Trials of a nanobody against an acylphosphatase

The target is an acylphosphatase from a Chloroflexota bacterium; the sequence shown may be one domain of it.

Target sequence: MEIGETAQLEAVVYGQVQGVYFRLHTRHKALGLGLVGYVENRPDGSVHVLAQGEEDDLRSLLAWLQHGPDLARVTAVDVTWSRTGRGYARFEVHE

Starting nanobody (VHH), numbered, like the target, sequentially along the chain: QVQLVESGGGVVQTGDSLMLSCTVSGHTFGDYLVGWFRQTPRKQREFVAAISSDGIIKIYGNSVKGRFTVSRDNAKNMVYLRMNSLKPEDTAVYFCAVNRVNADYFPDEEFYAYWGQGTQVTVSS

A model of the two together, with the target as the first chain:
Amino acid sequence: MEIGETAQLEAVVYGQVQGVYFRLHTRHKALGLGLVGYVENRPDGSVHVLAQGEEDDLRSLLAWLQHGPDLARVTAVDVTWSRTGRGYARFEVHE
Amino acid sequence: QVQLVESGGGVVQTGDSLMLSCTVSGHTFGDYLVGWFRQTPRKQREFVAAISSDGIIKIYGNSVKGRFTVSRDNAKNMVYLRMNSLKPEDTAVYFCAVNRVNADYFPDEEFYAYWGQGTQVTVSS
């Protein structure tokens, strides 16, 4: 049994997604799912999310990212999955 | 019954771009996640990209992210794979496939029920 491997989701969320509390809501969702990682705004107007945890919880986060908070208008989510053995201790908003 | 036909393969040079198309015929195209896989003679099929039924979720393998873009046109029952900055390592037979039920956003080939016959892409150095 291999212990220490976790799934990782990397998502880039496009649309009207900055200035709508996206990062705050992402952190709240991630914490409620027990995920670690971070969320940040990118200069091109997108929101970048990196999350690690159990596969089912990551799927729940991704399902939410398709819509985001009520003020957001998500048009695309580019996703990359991977496996990692270690990473982050908490979920943070990066500035 | 669902049938998939890939097209657009060919021989290109390192650094070139190429666009592959997948025509999906049959039952309920708009309900399926469509994926792209590739195969070389001595390796397991490698996940390349996938796109959700509404086009919002696009999933990329690590080896192609930033270079390949997947898109779909549901009115034409078409899925596209735009491949930029091609490398010799991208040489493979490319297959499109559809997920059976409920979008599974992991790149596991076992969840794809219907597959095309493949189209060859060869990238010369």
């Amino acid at each position: 049994m291999e212990i220490g491997e976790t799934a990782q989701l990397e998502a880039v969320v496009y649309g009207q997604v900055q200035g709508v509390y996206f990062r705050l809501h992402t952190r709240h969702k991630a914490l409620g799912l027990g995920l670690v990682g971070y969320v940040e705004n990118r200069p091109d107007g997108s929101v970048h999310v990196l999350a690690q945890g159990e596969e089912d919880d990551l799927r729940s986060l991704l399902a939410w990212l398709q819509h985001g908070p009520d003020l957001a208008r998500v048009t695309a989510v580019d996703v990359t999955w991977s496996r990692t053995g270690r990473g982050y201790a908490r979920f943070e908003v990066h500035e | 019954q669902v049938q998939l036909v890939e097209s657009g393969g060919g021989v290109v040079q390192t650094g070139d771009s190429l666009m592959l198309s997948c025509t999906v015929s049959g039952h309920t195209f708009g309900d399926y996640l469509v994926g792209w896989f590739r195969q070389t003679p001595r390796k397991q099929r490698e996940f390349v990209a996938a796109i959700s039924s509404d086009g919002i979720i696009k999933i990329y393998g690590n080896s192609v992210k930033g270079r390949f873009t997947v898109s779909r046109d549901n009115a034409k029952n078409m899925v596209y794979l735009r491949m930029n900055s091609l490398k010799p390592e991208d040489t493979a037979v490319y297959f499109c496939a559809v997920n059976r039920v409920n979008a599974d956003y992991f790149p596991d080939e076992e969840f794809y029920a219907y597959w095309g016959q493949g189209t060859q892409v060869t990238v010369s150095s």

Every structure and outcome described here is computed by a structural model; the effects are likely, but none has been verified by measurement.

The first trial makes a single edit to the starting design, which serves as the first incumbent. The edit is D108->K, in the binder's CDR3 loop. D108 makes no steady contact with the target. The interaction made by the D108->K variant is predicted to gain strength over the incumbent, so the edit is carried forward. K108 now forms a salt bridge with the target's E55, although it also lies close to R83, which has the same charge. The likely reason is the reversal of charge: a basic side chain suits an acidic neighbor better than another acid does.

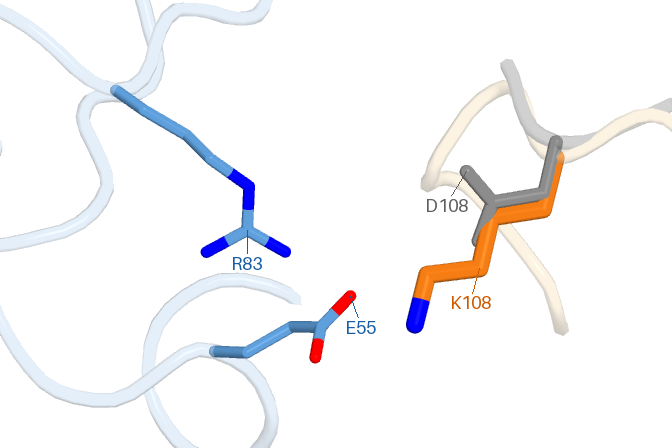
Close-up of D108->K with the target's E55 and R83; the old side chain is gray, the new one orange and the target's residues blue. Dashes in these pictures mark polar contacts in a single prediction; only those that persist from model to model count as bonds in the text.

The second trial edits the neighboring CDR3 position, P107->N. In the incumbent, P107 packs against the target's W81, a large aromatic residue. Relative to the incumbent, P107->N probably binds far worse, and it is set aside. The model finds no dependable placement for the variant, so its contacts can't be read. A plausible reason is that asparagine gives up proline's apolar contact with W81 and brings no charge or bulk in exchange.

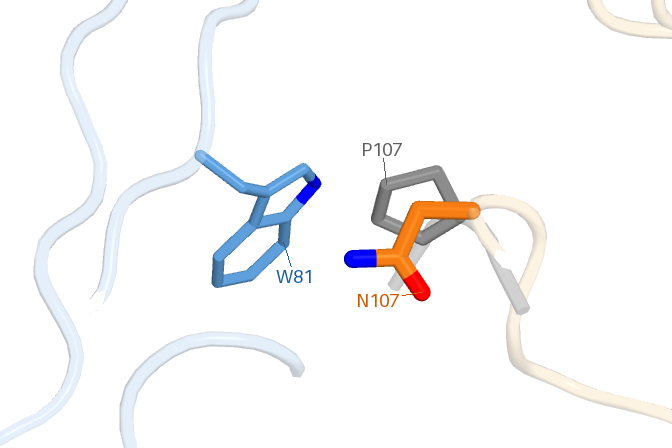
Close-up of P107->N, with the variant laid onto the earlier design's pose, and the target's W81.

The third trial turns to CDR2 with I59->Y. I59 rests against the target's V79, one apolar side chain against another. The I59->Y variant is predicted to show far weaker binding than the incumbent, which therefore stays. Y59 still touches V79, but the damage appears elsewhere in the binder: I56 loses its packing on the target's A76, and Y105 loses both its packing on L62 and the hydrogen bond from its backbone to W81. Tyrosine is much larger than isoleucine, and the extra bulk probably disturbs how the rest of the binder settles.

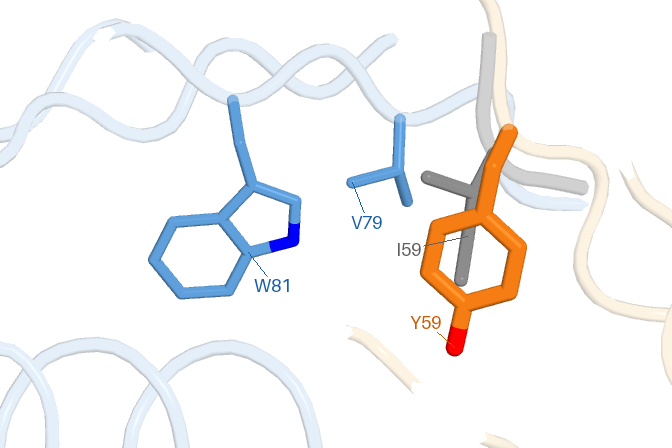
Close-up of I59->Y with the target's V79 and W81.

The next trial joins three CDR3 edits, A103->P + F106->W + P107->T. A103 has no steady target contact, F106 packs on the target's E55, R59 and W81, and P107 packs on W81. The predicted affinity of this variant for the target is far lower than the incumbent's, and none of the edits is kept. No trustworthy pose emerges, so the contacts can't show which edit does the harm. Losing P107 may contribute, since P107->N alone also fares badly in the model, but the other two edits can't be cleared.

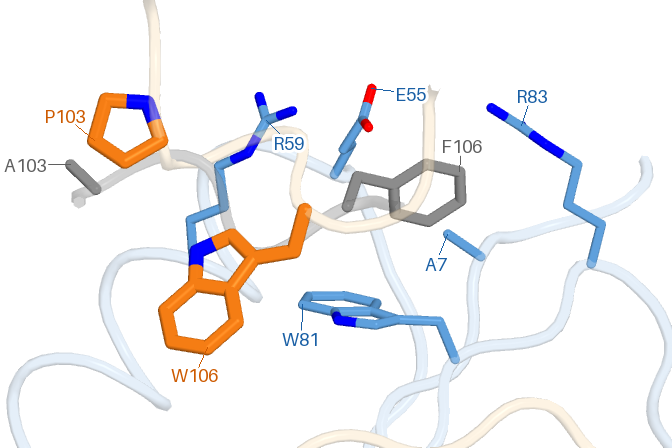
Close-up of A103->P and F106->W, with the variant laid onto the earlier design's pose, and the target's A7, E55, R59, W81 and R83.

The fifth trial isolates one of those positions with F106->S. The phenylalanine being replaced covers the target's E55, R59 and W81. In this model, F106->S appears to leave the binder worse at binding the target, and the incumbent is unchanged. S106 only grazes E55 and R59, and its contact with W81 is gone. Serine is small and polar, so it probably can't replace the apolar surface that the aromatic ring lays over this patch.

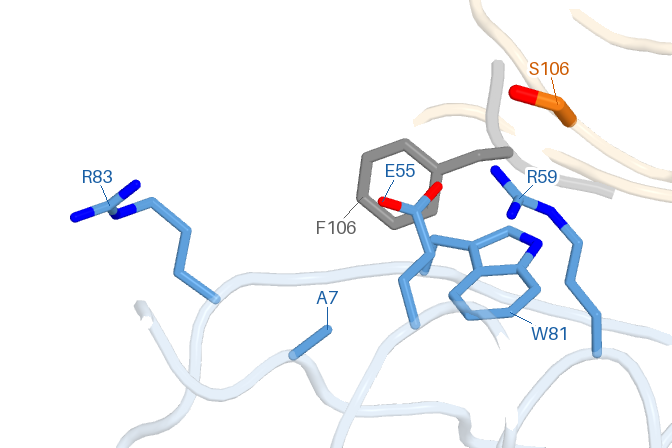
Close-up of F106->S with the target's A7, E55, R59, W81 and R83.

Back in CDR2, the next trial is K58->E. K58 meets the target through its backbone, which forms hydrogen bonds with the backbones of V77 and V79. The interaction made by the K58->E variant is predicted to lose a great deal of strength against the incumbent, so lysine remains. The binder adopts a different pose, in which E58 has no steady target contact. The edit reverses the side chain's charge, but because the lysine side chain has no recorded partner, the contacts don't explain why the pose moves.

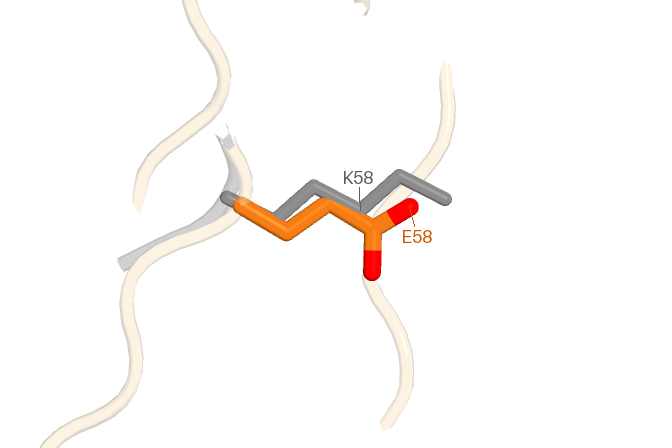
Close-up of K58->E, with the old binder laid onto the new pose; no target residue is close enough to be drawn.

Position 58 is edited again in K58->Y + Y105->F + F106->I. K58 supplies the backbone pairing just described; Y105, in CDR3, packs on the target's L62 and hydrogen-bonds to W81 through its backbone; F106 covers E55, R59 and W81. Relative to the incumbent, this combination probably binds far worse, and it is dropped. Once more the model gives no reliable pose. Isoleucine at 106 is apolar but lacks an aromatic ring, which may matter beside W81 and R59, yet the three edits can't be separated here.

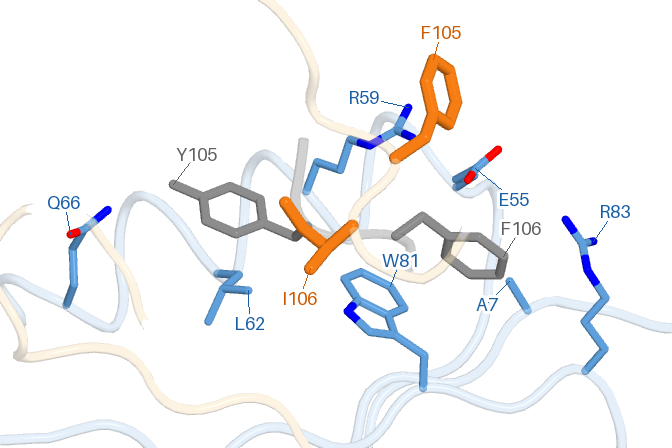
Close-up of Y105->F and F106->I, with the variant laid onto the earlier design's pose, and the target's A7, E55, R59, L62, Q66, W81 and R83.

The eighth trial stays within CDR3: D104->H + Y105->F + K108->H. In the incumbent, D104 forms a salt bridge with the target's R59, Y105 packs on L62 and bonds to W81 through its backbone, and K108 forms its salt bridge with E55. This variant is expected to show binding on par with the incumbent, which is retained. H104 packs on R59, F105 keeps L62 but loses the backbone bond, and H108 packs on and hydrogen-bonds to E55. Elsewhere in the binder, Y60 and N62 gain backbone pairing with W81 and N62 packs on S82, while Y60 loses D78 and F106 loses W81. The gains and losses perhaps cancel out.

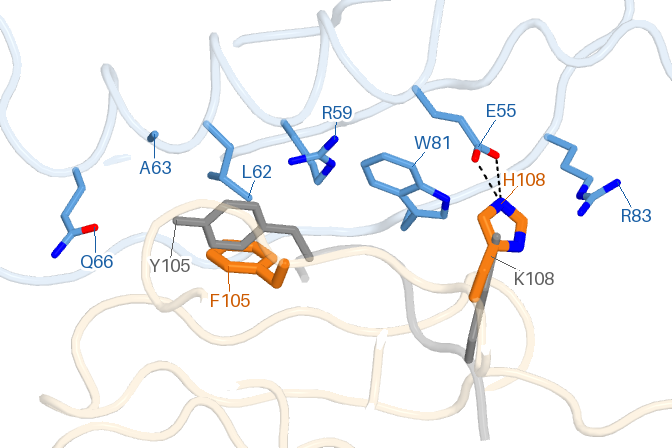
Close-up of Y105->F and K108->H with the target's E55, R59, L62, A63, Q66, W81 and R83.

Next comes K58->L + I59->Y + P107->H, which spans both loops. The residues replaced are K58, paired through its backbone with V77 and V79; I59, packed on V79; and P107, packed on W81. The variant's predicted affinity for the target is far lower than the incumbent's, and nothing is carried forward. The pose is too uncertain to interpret. Tyrosine at 59 is already costly alone in the model, so it may account for part of the loss, but the shares of the other two edits are unknown.

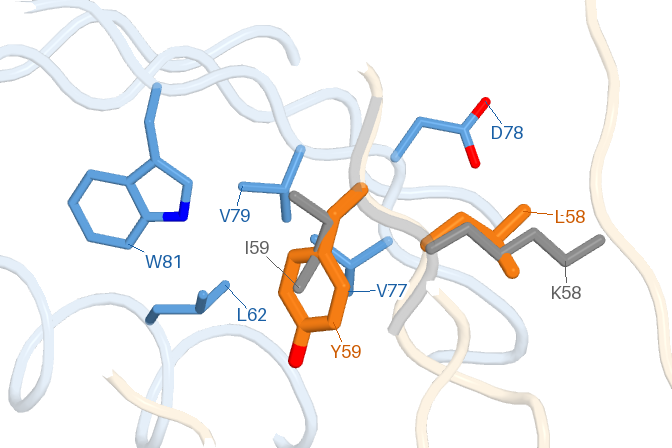
Close-up of K58->L and I59->Y, with the variant laid onto the earlier design's pose, and the target's L62, V77, D78, V79 and W81.

The tenth trial edits three consecutive CDR2 residues, I56->A + I57->M + K58->G. I56 packs on the target's A76 and pairs through its backbone with V77, I57 packs on L62 and Q66, and K58 pairs with V77 and V79. In this model, the combination appears to leave the binder far worse at binding the target, so the incumbent stands. No pose can be relied on. Alanine removes much of isoleucine's apolar surface, and glycine makes a chain more flexible; either could hurt, but the trial doesn't say which does.

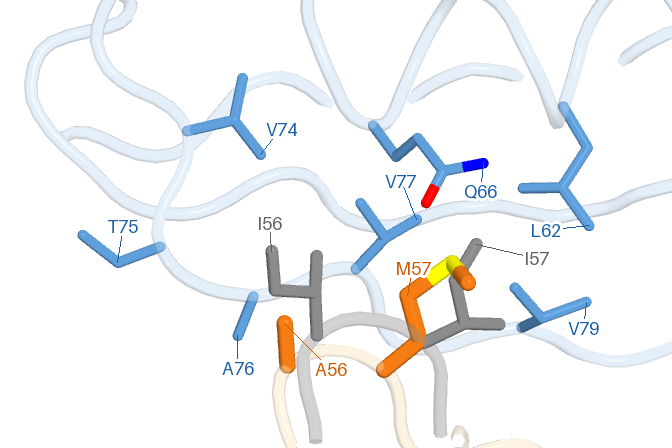
Close-up of I56->A and I57->M, with the variant laid onto the earlier design's pose, and the target's L62, Q66, V74, T75, A76, V77 and V79.

A gentler edit at the first of those positions follows, I56->V. As before, I56 offers the target both its side chain, against A76, and its backbone, paired with V77. The interaction made by the I56->V variant is predicted to lose strength against the incumbent, and isoleucine is kept. V56 still pairs with V77 but no longer packs on A76. Valine is slightly smaller, so it probably falls short of a surface that isoleucine reaches.

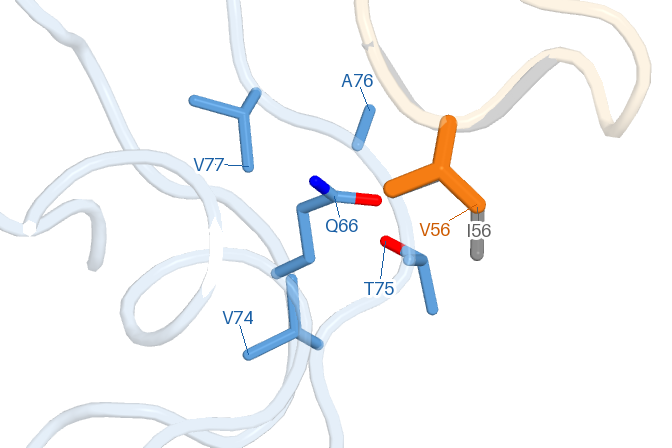
Close-up of I56->V with the target's Q66, V74, T75, A76 and V77.

The twelfth trial combines D54->Y + K58->V + I59->Y, all in CDR2. D54 has no steady target contact, K58 pairs through its backbone with V77 and V79, and I59 packs on V79. Relative to the incumbent, the variant probably binds far worse, and it is discarded. The model again leaves the pose unsettled. Tyrosine at 59 is a reasonable suspect given its result alone, but D54->Y and K58->V are untested separately.

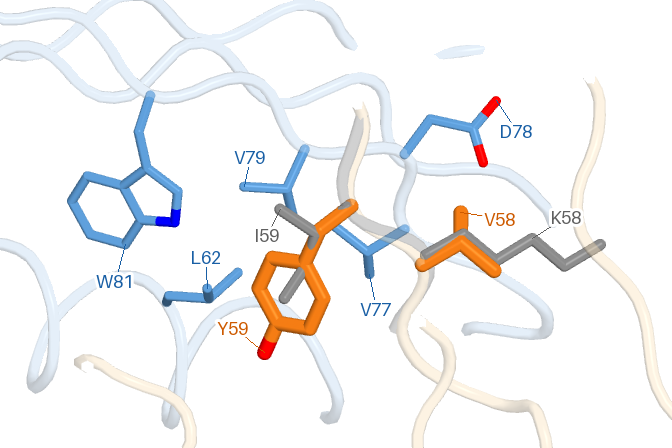
Close-up of K58->V and I59->Y, with the variant laid onto the earlier design's pose, and the target's L62, V77, D78, V79 and W81.

The next edit lies toward the end of CDR3: F111->Y. F111 makes no steady contact with the target. The F111->Y variant is predicted to show stronger binding than the incumbent and takes its place, carrying both K108 and Y111. Y111 does no more than brush the target's R59. The edit adds only a hydroxyl group, and so faint a contact doesn't really explain the gain.

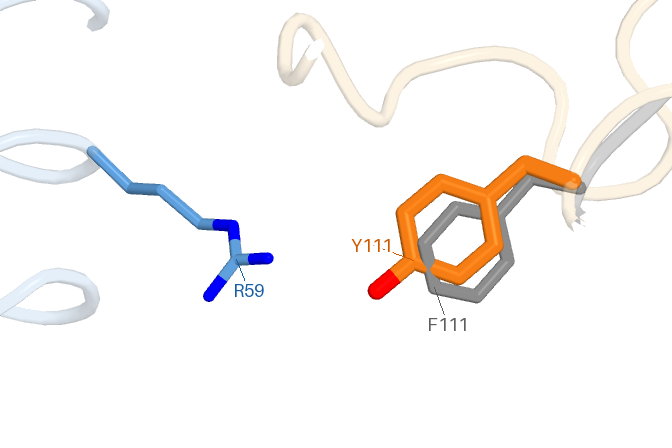
Close-up of F111->Y with the target's R59.

The fourteenth trial is I57->V + D104->F + P107->D. I57 packs on the target's L62, Q66 and V77; D104 forms a salt bridge with R59; P107 packs on W81. The predicted affinity of this variant for the target is higher than the incumbent's, and all three edits are carried forward. V57 keeps Q66 and V77 but loses L62. F104 packs on D56, R59 and S60, and its backbone hydrogen-bonds to R59. D107 forms salt bridges with R59 and R83 and both packs on and hydrogen-bonds to W81, despite lying near the like-charged E55. Among unedited binder residues, I56 gains T75 and Y60 and N62 gain backbone pairing with W81, while Y60 loses D78, Y105 loses L62, and N62 loses a side-chain hydrogen bond to W81's backbone. An acid beside two arginines is a likely source of benefit, but this trial can't divide the credit.

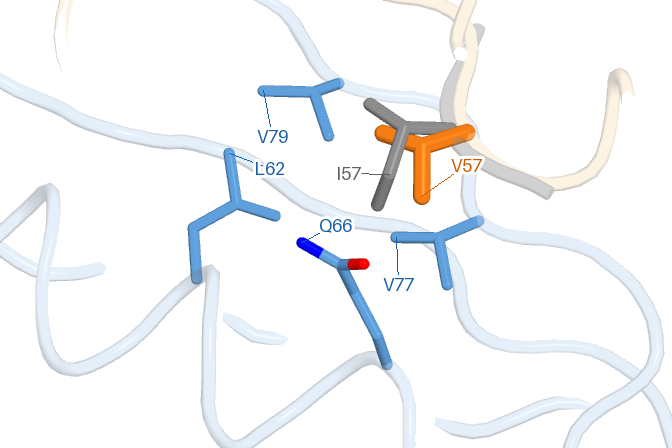
Close-up of I57->V with the target's L62, Q66, V77 and V79.

The fifteenth trial is V101->G in CDR3, where V101 has no steady target contact. In this model, V101->G appears to leave the binder no better or worse at binding the target, and the incumbent stays. G101 makes no steady contact either, which fits a position away from the interface.

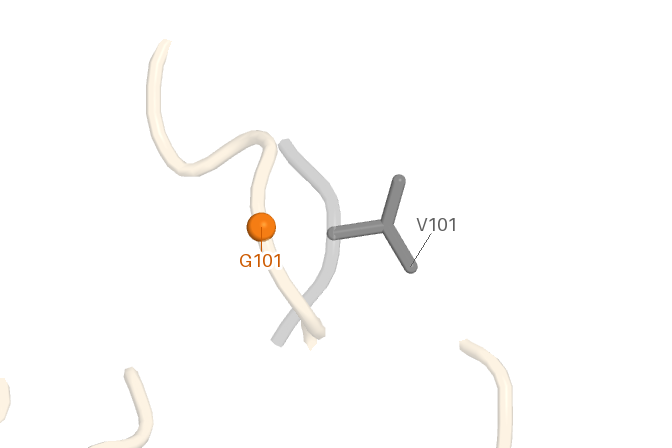
Close-up of V101->G; no target residue is close enough to be drawn.

Its neighbor is edited next, R100->A. R100 likewise has no steady contact with the target, despite its long, charged side chain. The interaction made by the R100->A variant is predicted to keep the strength of the incumbent, which is not replaced. A100 touches nothing on the target, so removing the charge probably costs no direct interaction.

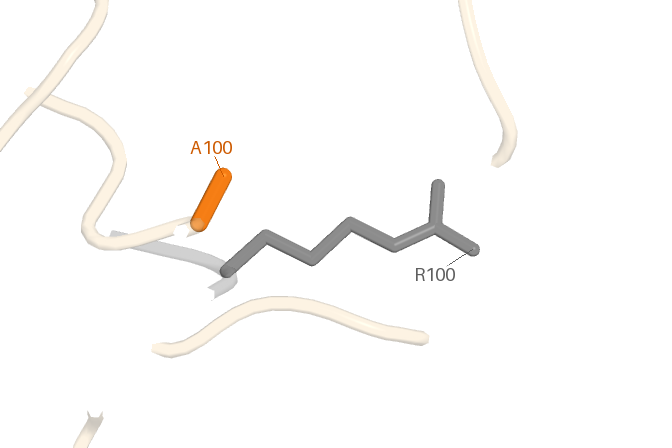
Close-up of R100->A; no target residue is close enough to be drawn.

The following trial moves to CDR1 with Y32->N. Y32 makes no steady target contact. Relative to the incumbent, Y32->N probably binds about the same, and tyrosine is retained. N32 also stays clear of the target. Small shifts appear elsewhere in the binder: V57 gains L62 and F104 gains L62 and A63, while I56 loses T75 and N62 loses both its backbone pairing with W81 and its packing on S82. These changes may roughly balance.

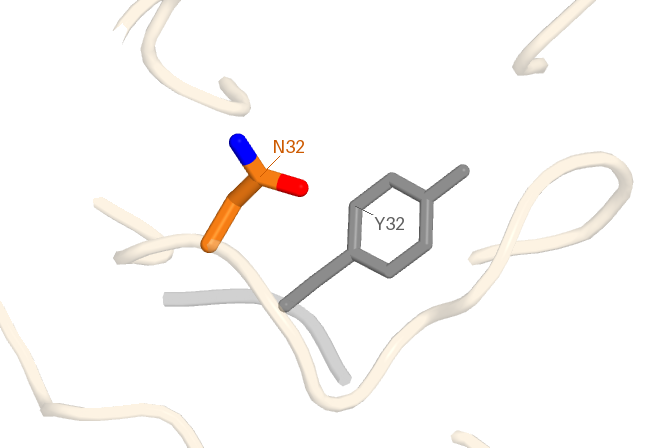
Close-up of Y32->N; no target residue is close enough to be drawn.

The eighteenth trial returns to position 107 with D107->S. In the incumbent, D107 forms salt bridges with the target's R59 and R83 and packs on and hydrogen-bonds to W81, with E55 nearby. The D107->S variant is predicted to show far weaker binding than the incumbent, so the aspartate stays. S107 only skims W81, and both salt bridges are gone. V57 gains L62 and F104 trades S60 for A63, which evidently doesn't compensate. Serine is small and uncharged, so the lost attraction to the two arginines is the likely reason.

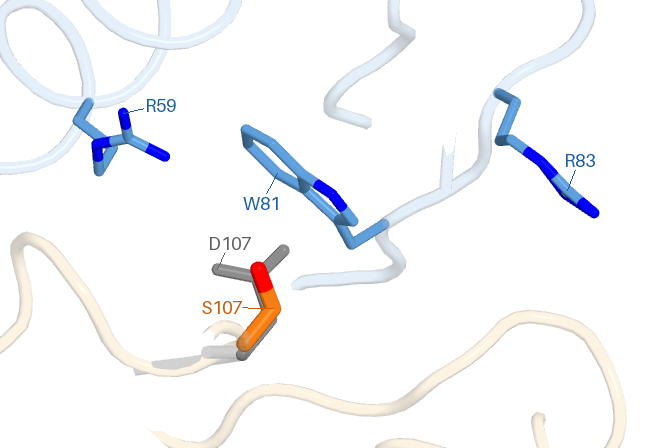
Close-up of D107->S with the target's R59, W81 and R83.

The trials end here, and the best design is the one from the fourteenth trial. It differs from the start by I57->V, D104->F, P107->D, D108->K and F111->Y, and it is predicted to bind far better.

Best design: QVQLVESGGGVVQTGDSLMLSCTVSGHTFGDYLVGWFRQTPRKQREFVAAISSDGIVKIYGNSVKGRFTVSRDNAKNMVYLRMNSLKPEDTAVYFCAVNRVNAFYFDKEEYYAYWGQGTQVTVSS

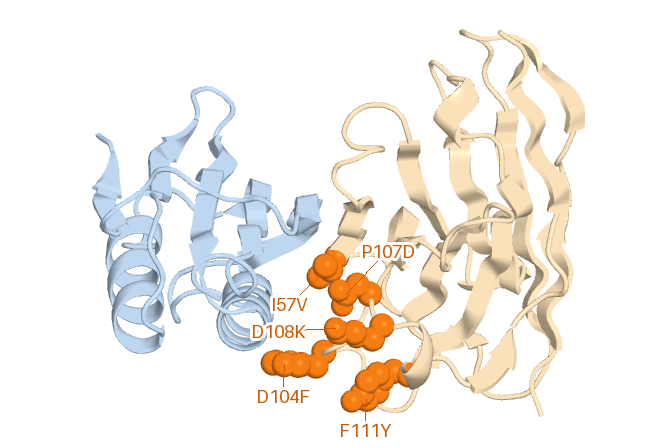
The whole final complex, with the target pale blue, the binder pale orange and the side chains that differ from the start as orange spheres.

What the predictions favor against this target is a CDR2 strand that pairs with it and a CDR3 that matches its charges. In CDR2, the backbones of I56 and K58 pair with the target's V77 and V79, and the side chains between and beside them should be apolar and closely sized. Position 56 favors isoleucine, as even valine weakens the predicted binding. Position 57 accepts valine, at least alongside other edits. Position 59 favors isoleucine against V79, and tyrosine there is best avoided. Position 58 is best left as lysine: glutamate alone is heavily penalized, and every other replacement appears only in combinations that also fare far worse.

In CDR3, position 106 favors phenylalanine, whose aromatic bulk serine can't supply. Position 107 favors aspartate, which reaches R59 and R83 while touching W81; small or polar uncharged residues such as serine and asparagine do badly there. Position 108 favors lysine facing E55, and histidine is tolerated in one combination. Phenylalanine at 104 lies well against D56, R59 and S60, though its own share of the gain is unproven. Tyrosine at 111 is favored for reasons the contacts leave open. Positions 32, 100 and 101 tolerate the single changes tried, so they offer room for other needs. The broad lesson is to set acids by the target's arginines and a base by its E55, keep apolar side chains along V77 and V79, and avoid oversized replacements within the pairing strand.